Nanobody variants against a SLAP domain-containing protein

The chemical problem at this site on a SLAP domain-containing protein from Gracilibacillus was its mixed character. Aliphatic side chains from a helix and a neighbouring strand lay among arginines, aspartates and serines, so a binder had to cover nonpolar surface without leaving polar groups buried and unpaired. Nothing here was measured: every structure and every outcome was a prediction.

Target sequence: MQQLIFTEAWDRTISSQDRQRLETLFQQTKDTAHHDLSFTIVRIAVNHHNHLLVTVLIHNTSNQTIDLTCETIHLLSNKQFLSKLSITDPRLRLPTNTSMPWTFIFTDVTQPAEIDSSSMEMVTQA

Starting nanobody: QVQLVESGGGLVQPGRSLRLSCAASGYTGGINIAAWYRQAPGKQRELVASIINGGSTYYADSVKGRFTISRDNGKNTVYLQMNSLKPEDTAVYYCNVDFSDYWGQGTQVTVSS

Folding the sequences together gives this model.
Amino acid sequence: MQQLIFTEAWDRTISSQDRQRLETLFQQTKDTAHHDLSFTIVRIAVNHHNHLLVTVLIHNTSNQTIDLTCETIHLLSNKQFLSKLSITDPRLRLPTNTSMPWTFIFTDVTQPAEIDSSSMEMVTQA
Amino acid sequence: QVQLVESGGGLVQPGRSLRLSCAASGYTGGINIAAWYRQAPGKQRELVASIINGGSTYYADSVKGRFTISRDNGKNTVYLQMNSLKPEDTAVYYCNVDFSDYWGQGTQVTVSS
């Protein structure tokens, strides 16, 4: 049975409203994944360093632990490569049947304020 | 800055229908997640329905089968079709998109004899 978990940092800082929003998104998306590892994009933002922040709900719907530090994350816009990210954070190790929110920071996106989040996809490199 | 304008509310008799609209502006692109909430006097704002990019929907148990959330393709407009309205549906209805911290003024729905 799929479970939604939060890291300690997320638990400490998340508002009750955003927790409810993530719980609902989790219920909507936990059973619709077509791949063992998938990302549901919630929103994007641009920080004061002009970096693109992408908040997602990560789903591991497989029967095994997935360690994202072994993966390269690709960000696509309109099916075309936009950026990539190699993960070093050890908290991005998802147990079997576990979903977790996370914010990824992409530092090399040109004109991040111009990006249409609804055209975006996040995938691992195959 | 995101701006949300709700409309379509009114006073209706039980069993009637209303269609709410939400115009979202201040985006550079489309909407990933849209939702309708409602708040009755003295109660907390509660989620009524949501729709994500790709079309998956969620409904609160109290409105399943009576309410339908939808959106226009390529537009930043979100709708809530409310059928078979009951007095307990009386509330101010708010839309929200992409977990925004900004809220509009909402639109009042009153269901009364």

Residues were numbered sequentially along each chain, not by an antibody scheme. In the starting model, CDR3 lay against the target's Arg21 and Arg43, CDR2 met its Gln28, and CDR1 reached from its Leu25 and Val42 to the stretch around its Ser117.

1. Glycine 30 to tyrosine in CDR1 was paired with phenylalanine 99 to glutamate in CDR3. The Gly30 backbone had hydrogen-bonded to target Asp116, while Phe99 lay against target Arg21, Leu22, Val42 and Arg43. In the prediction, the binder ended up binding worse, and the starting design remained the parent. No reliable pose emerged. Putting a carboxylate on partly nonpolar surface may have been costly despite the nearby arginines, though the tyrosine could also have contributed.

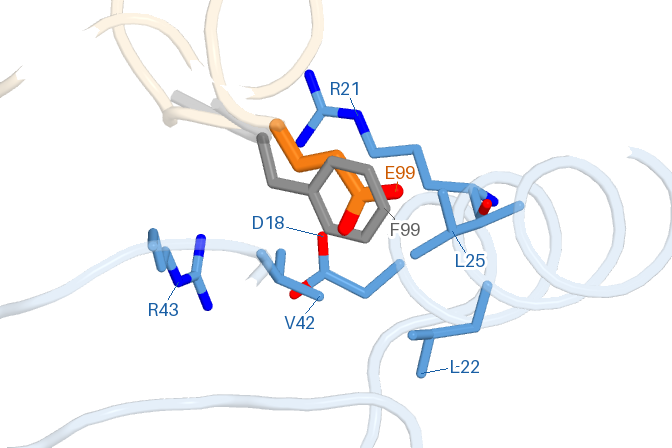
Phenylalanine 99 to glutamate, laid onto the parent's pose, with the old side chain gray, the new one orange and target residues including Arg21, Leu22, Val42 and Arg43 blue. Throughout, dashed lines are the polar contacts of just the one model drawn; a bond that most other predictions lack is treated as absent in the text.

2. Glycine 29 to leucine in CDR1 came with glycine 54 to serine in CDR2. Gly29 had only grazed target Asp116, and Gly54 had no lasting contact. Affinity was estimated to be higher than the parent's, and both mutations were carried forward. Leu29 settled against target Ile44, Ala45 and Ala113, while Ser54 found no steady partner. Covering that nonpolar patch may have helped, but so might replacing flexible glycines, and several neighbouring contacts shifted too.

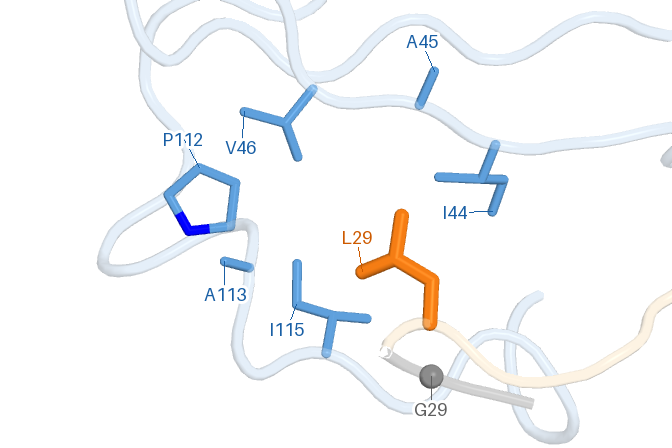
Glycine 29 to leucine, with the old binder laid onto the new pose, beside target Ile44, Ala45 and Ala113.

3. Isoleucine 52 to glutamate and asparagine 53 to aspartate both lay in CDR2. Ile52 had brushed target Leu25, Gln28, Thr29 and Thr40; Asn53 had touched target Ser118 and hydrogen-bonded to the Ser117 backbone. The pair left the predicted hold on the target far looser than the parent's. The variant could not be placed with confidence. Adjacent carboxylates probably paid to shed water against a surface offering no countercharge.

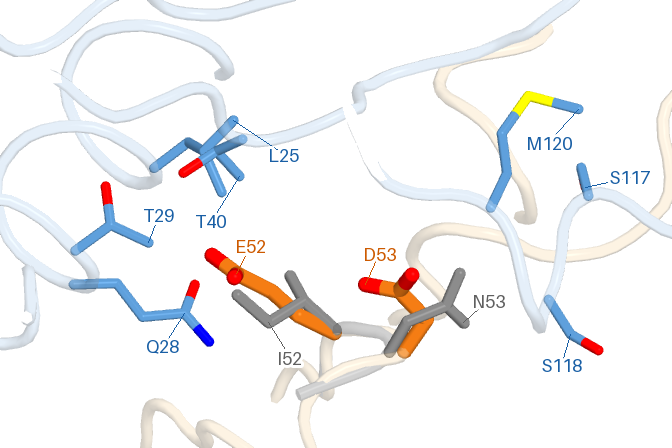
Isoleucine 52 to glutamate and asparagine 53 to aspartate, laid onto the parent's pose, near target Leu25, Gln28, Ser117 and Ser118.

4. Glycine 30 to leucine accompanied phenylalanine 99 to leucine. The Gly30 backbone now bonded to target Ser117, and Phe99 covered target Arg21, Leu22 and Val42. Relative to the parent, the modelled interaction became much weaker, with no dependable pose. Leucine may have been a poor substitute for the broad ring, or position 30 may have needed glycine's backbone freedom.

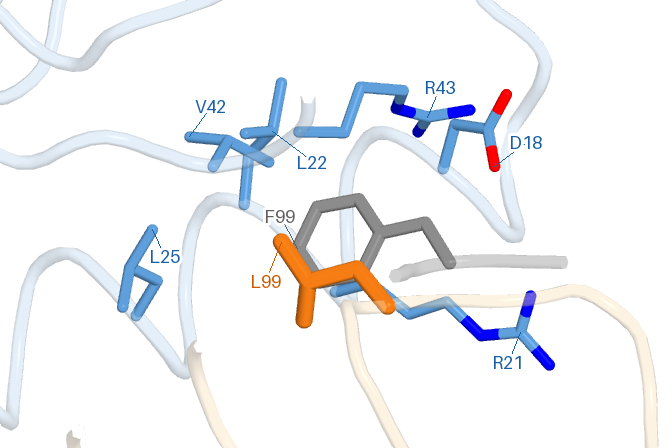
Phenylalanine 99 to leucine among target Arg21, Leu22, Leu25 and Val42.

5. Asparagine 32 to threonine and isoleucine 33 to tyrosine changed neighbouring CDR1 residues. Asn32 had hydrogen-bonded to target Ser117 and touched Ile41 and Val42; Ile33 had rested on target Leu25 and Val42. Predicted affinity was greatly diminished versus the parent, and the binding geometry was uncertain. Threonine perhaps could not reach the serine, or tyrosine was too large for the space.

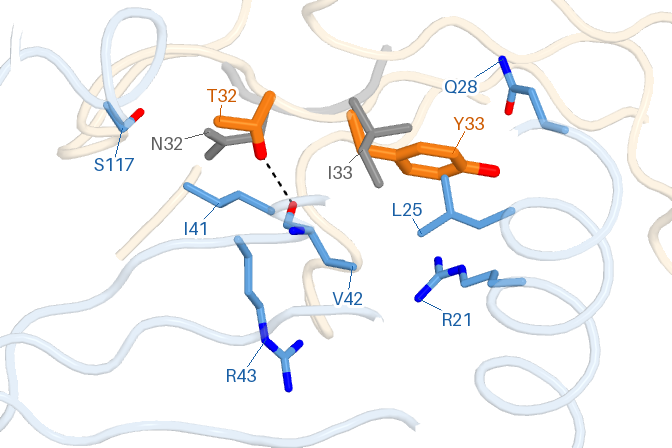
Asparagine 32 to threonine and isoleucine 33 to tyrosine, with target Leu25, Ile41, Val42 and Ser117.

6. Serine 100 to phenylalanine was combined with aspartate 101 to serine in CDR3. The Ser100 backbone had bonded to target Arg21, and Asp101 sat near the like charge of target Asp18. With these mutations, affinity was expected to decrease sharply, and no trustworthy pose was found. Any relief of repulsion was apparently outweighed, possibly because the bulky ring disturbed the loop at Arg21.

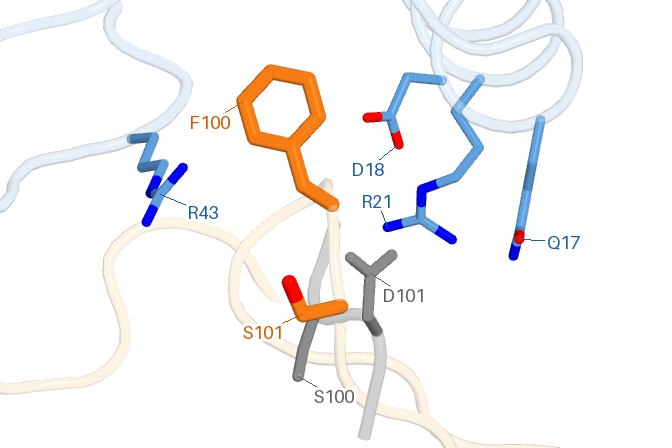
Serine 100 to phenylalanine and aspartate 101 to serine, near target Gln17, Asp18 and Arg21.

7. Aspartate 98 to threonine was made alone. This CDR3 residue had leaned on target Arg43 and hydrogen-bonded to it through its own backbone. The binder ended up with far worse predicted binding than the parent and no well-defined placement. Threonine removed a charge and added a branch next to the backbone, which may have distorted the loop.

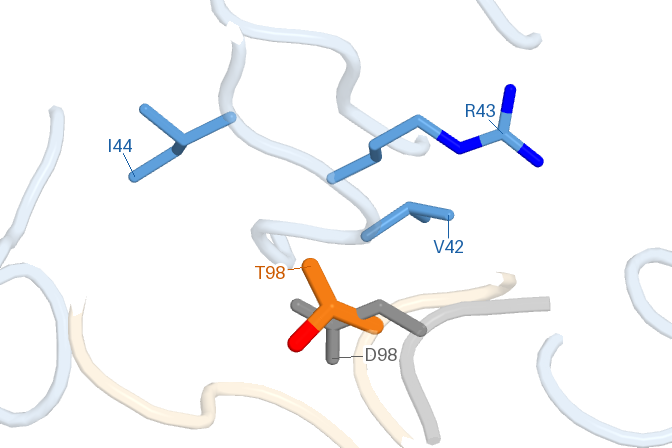
Aspartate 98 to threonine beside target Val42, Arg43 and Ile44.

8. Isoleucine 33 to leucine came with serine 100 to glycine. Ile33 had contacted target Leu25 and Val42, and the Ser100 backbone target Arg21. Affinity was estimated to be far below the parent's, and the model gave no reliable contacts. Shifting the branch point may have spoiled the fit at 33, or glycine may have loosened CDR3.

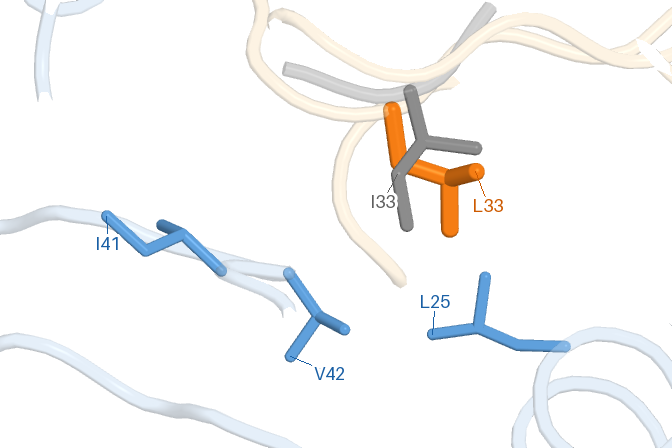
Isoleucine 33 to leucine with target Leu25, Ile41 and Val42.

9. Threonine 28 to isoleucine in CDR1 accompanied aspartate 98 to asparagine. Thr28 had skimmed target Ala113 and Ile115, while Asp98 lay against target Arg43. The pair left the modelled hold far tighter, and this variant became the parent. Ile28 made no steady contact and Asn98 kept the aspartate's interactions. Elsewhere, binder Asn32 engaged target Ser117 more fully and binder Asn73 reached target Ser118. The local contacts did not explain the gain, but a negative charge at 98 was evidently unnecessary.

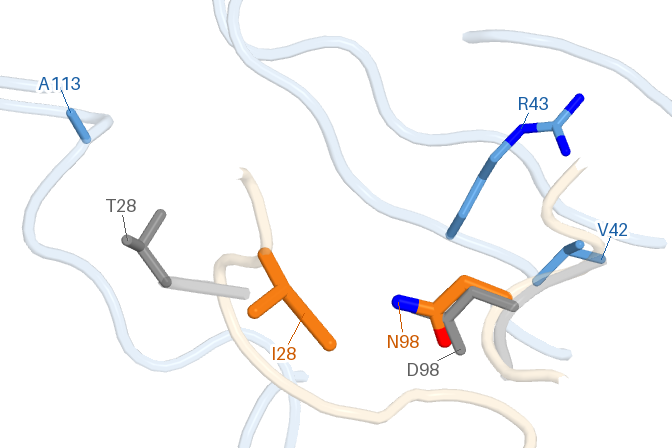
Aspartate 98 to asparagine and threonine 28 to isoleucine, with target Val42, Arg43 and Ala113.

10. Leucine 29 to tyrosine was paired with asparagine 53 to histidine. Leu29 had covered target Ile44, Ala45 and Ala113; Asn53 had touched target Ser118 and bonded to the Met120 backbone. The computed interaction was neither appreciably stronger nor weaker, so the parent stayed. Tyr29 added target Val46, while His53 kept Ser118 but lost the hydrogen bond. Either both positions were tolerant or their effects cancelled.

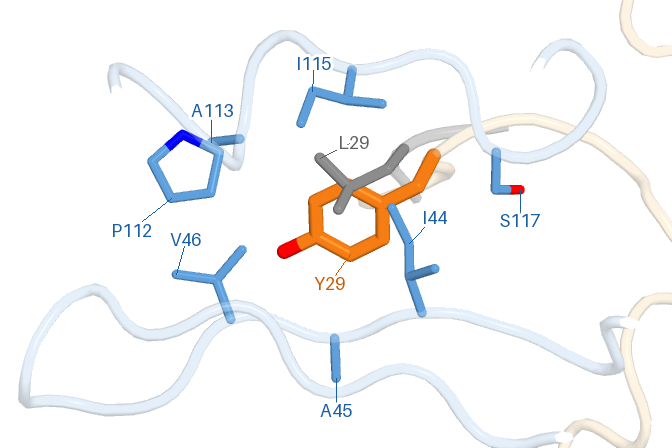
Leucine 29 to tyrosine beside target Ile44, Ala45, Val46 and Ala113.

11. Leucine 29 to serine was made alone. Besides covering its nonpolar patch, Leu29 had bonded through its backbone to target Ser117. Predicted affinity was roughly retained, and the parent was kept. Ser29 lost target Ala45 and Ala113 but preserved the Ile44 contact and the backbone bonds. This suggested that the main chain mattered more here than nonpolar bulk, and cautioned against crediting variant 2 to leucine's packing.

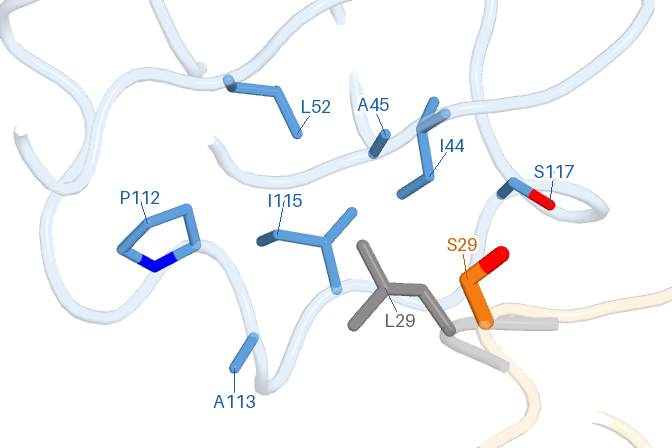
Leucine 29 to serine with target Ile44, Ala45, Ala113 and Ser117.

12. Isoleucine 52 to leucine came with asparagine 98 to aspartate. Ile52 had lightly touched target Leu25, Thr29 and Thr40, and Asn98 had engaged target Arg43. Affinity was expected to decrease from the parent's. Leu52 rested on target Leu25 and Gln28, but Asp98 lacked the backbone bond to Arg43, and binder Asn32 and Asn73 lost the contacts gained in variant 9. That pointed toward asparagine at 98, although neither variant isolated it.

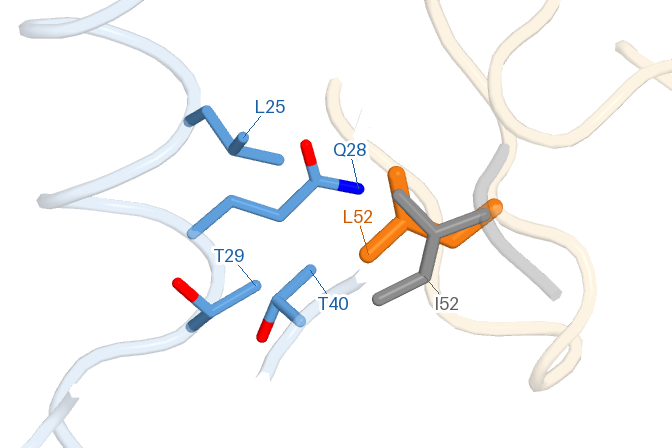
Isoleucine 52 to leucine near target Leu25, Gln28, Thr29 and Thr40.

13. Asparagine 53 to threonine altered the residue that touched target Ser118 and bonded to the Met120 backbone. It left the predicted hold tighter, and the variant became the parent. Thr53 stayed against Ser118 without the hydrogen bond. The gain belonged to this mutation, yet the contacts did not account for it; a compact, less flexible side chain may simply have cost less to hold in place.

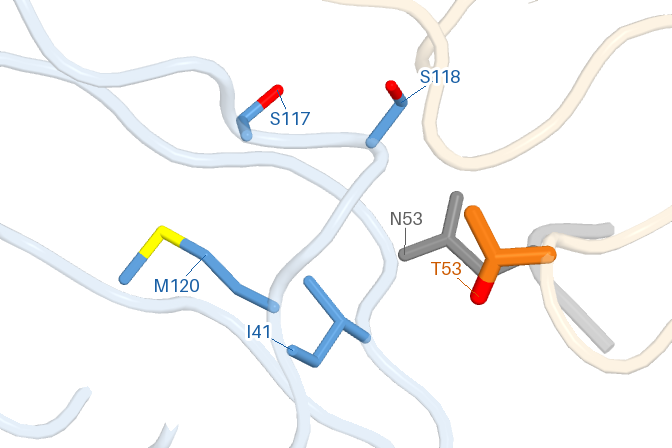
Asparagine 53 to threonine beside target Ser117, Ser118 and Met120.

14. Isoleucine 33 to valine shortened the side chain lying on target Leu25 and Val42. The modelled interaction was about as strong as before, and the parent stood. Val33 kept only Val42, and binder Leu29 lost target Ala45 and Ile115. Valine shares isoleucine's beta branch, which tyrosine and leucine lack, so shape may have mattered, though those two were never tried alone.

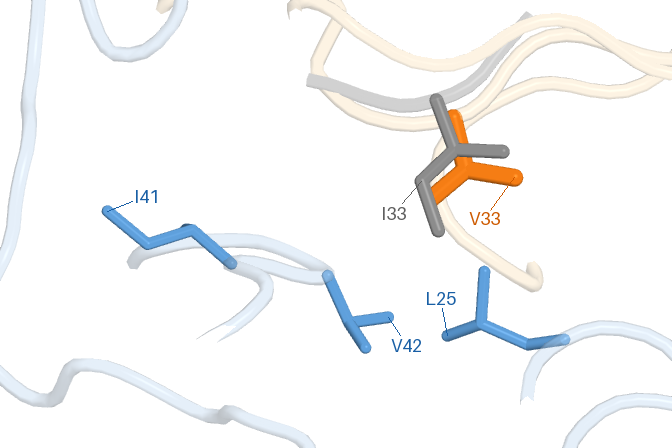
Isoleucine 33 to valine with target Leu25, Ile41 and Val42.

15. Isoleucine 31 to valine in CDR1 accompanied serine 100 to threonine. Ile31 had made glancing contact with target Ser117 and Ser118, and the Ser100 backbone had bonded to target Arg21. Computed affinity was diminished versus the parent. Both new residues preserved those contacts, and only the touch of binder Leu29 on target Ile115 disappeared. Variant 14 had tolerated that loss, so the decline remained unexplained.

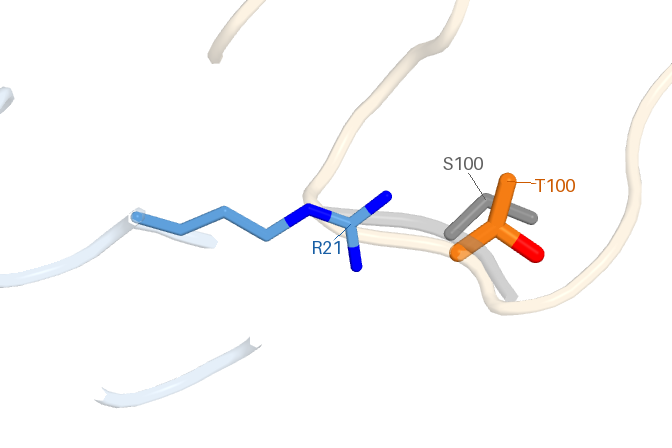
Serine 100 to threonine beside target Arg21.

16. Leucine 29 to tryptophan was combined with aspartate 101 to lysine. Leu29 had lain on target Ile44, Ala45, Ala113 and Ile115, with Asp101 still near target Asp18. Affinity was expected to fall far below the parent's. Trp29 traded Ile115 for target Val46 and stayed bonded to Ser117, while Lys101 formed no steady salt bridge. The indole may have been too large, or Asp101 may have supported the CDR3 conformation; the contacts did not settle which.

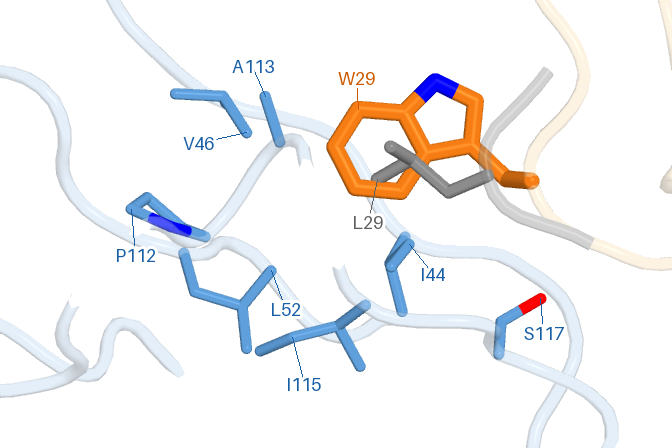
Leucine 29 to tryptophan among target Ile44, Val46, Ala113 and Ile115.

The best design was variant 13, with a confidently modelled interface and far stronger predicted binding than the start. It carried threonine 28 to isoleucine, glycine 29 to leucine, asparagine 53 to threonine, glycine 54 to serine and aspartate 98 to asparagine.

Final sequence: QVQLVESGGGLVQPGRSLRLSCAASGYILGINIAAWYRQAPGKQRELVASIITSGSTYYADSVKGRFTISRDNGKNTVYLQMNSLKPEDTAVYYCNVNFSDYWGQGTQVTVSS

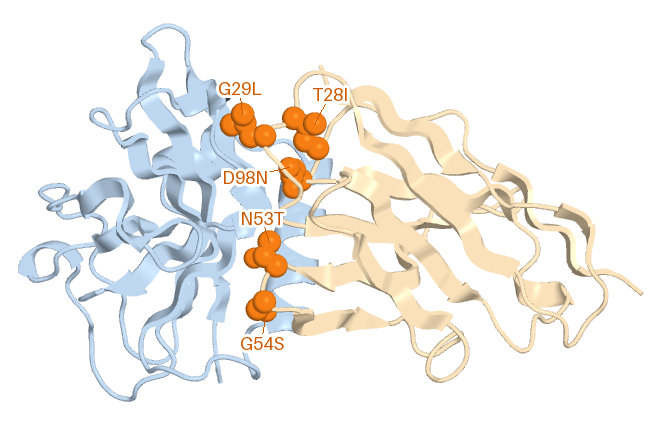
The final complex, with the target pale blue, the binder pale orange and side chains that differ from the start as orange spheres.

The predictions favored a binder that laid Phe99 across target Arg21, Leu22, Leu25 and Val42, with isoleucine or valine at 33 also on Val42. The target's arginines were held largely by the CDR3 backbone, apparently best with Asn98 and Ser100, while binder Asn96 also bonded to Arg21. Binder Asn32 and the backbone at 29 and 30 secured target Ser117, and position 29 accepted leucine, serine and probably tyrosine. In CDR2, Ser50 bonded to target Gln28, and threonine was preferred at 53 against target Ser118. The predictions argued against threonine at 98 and, from paired mutations only, against acids at 52 and 53 or replacing Gly30, Asn32, Phe99, Ser100 or Asp101.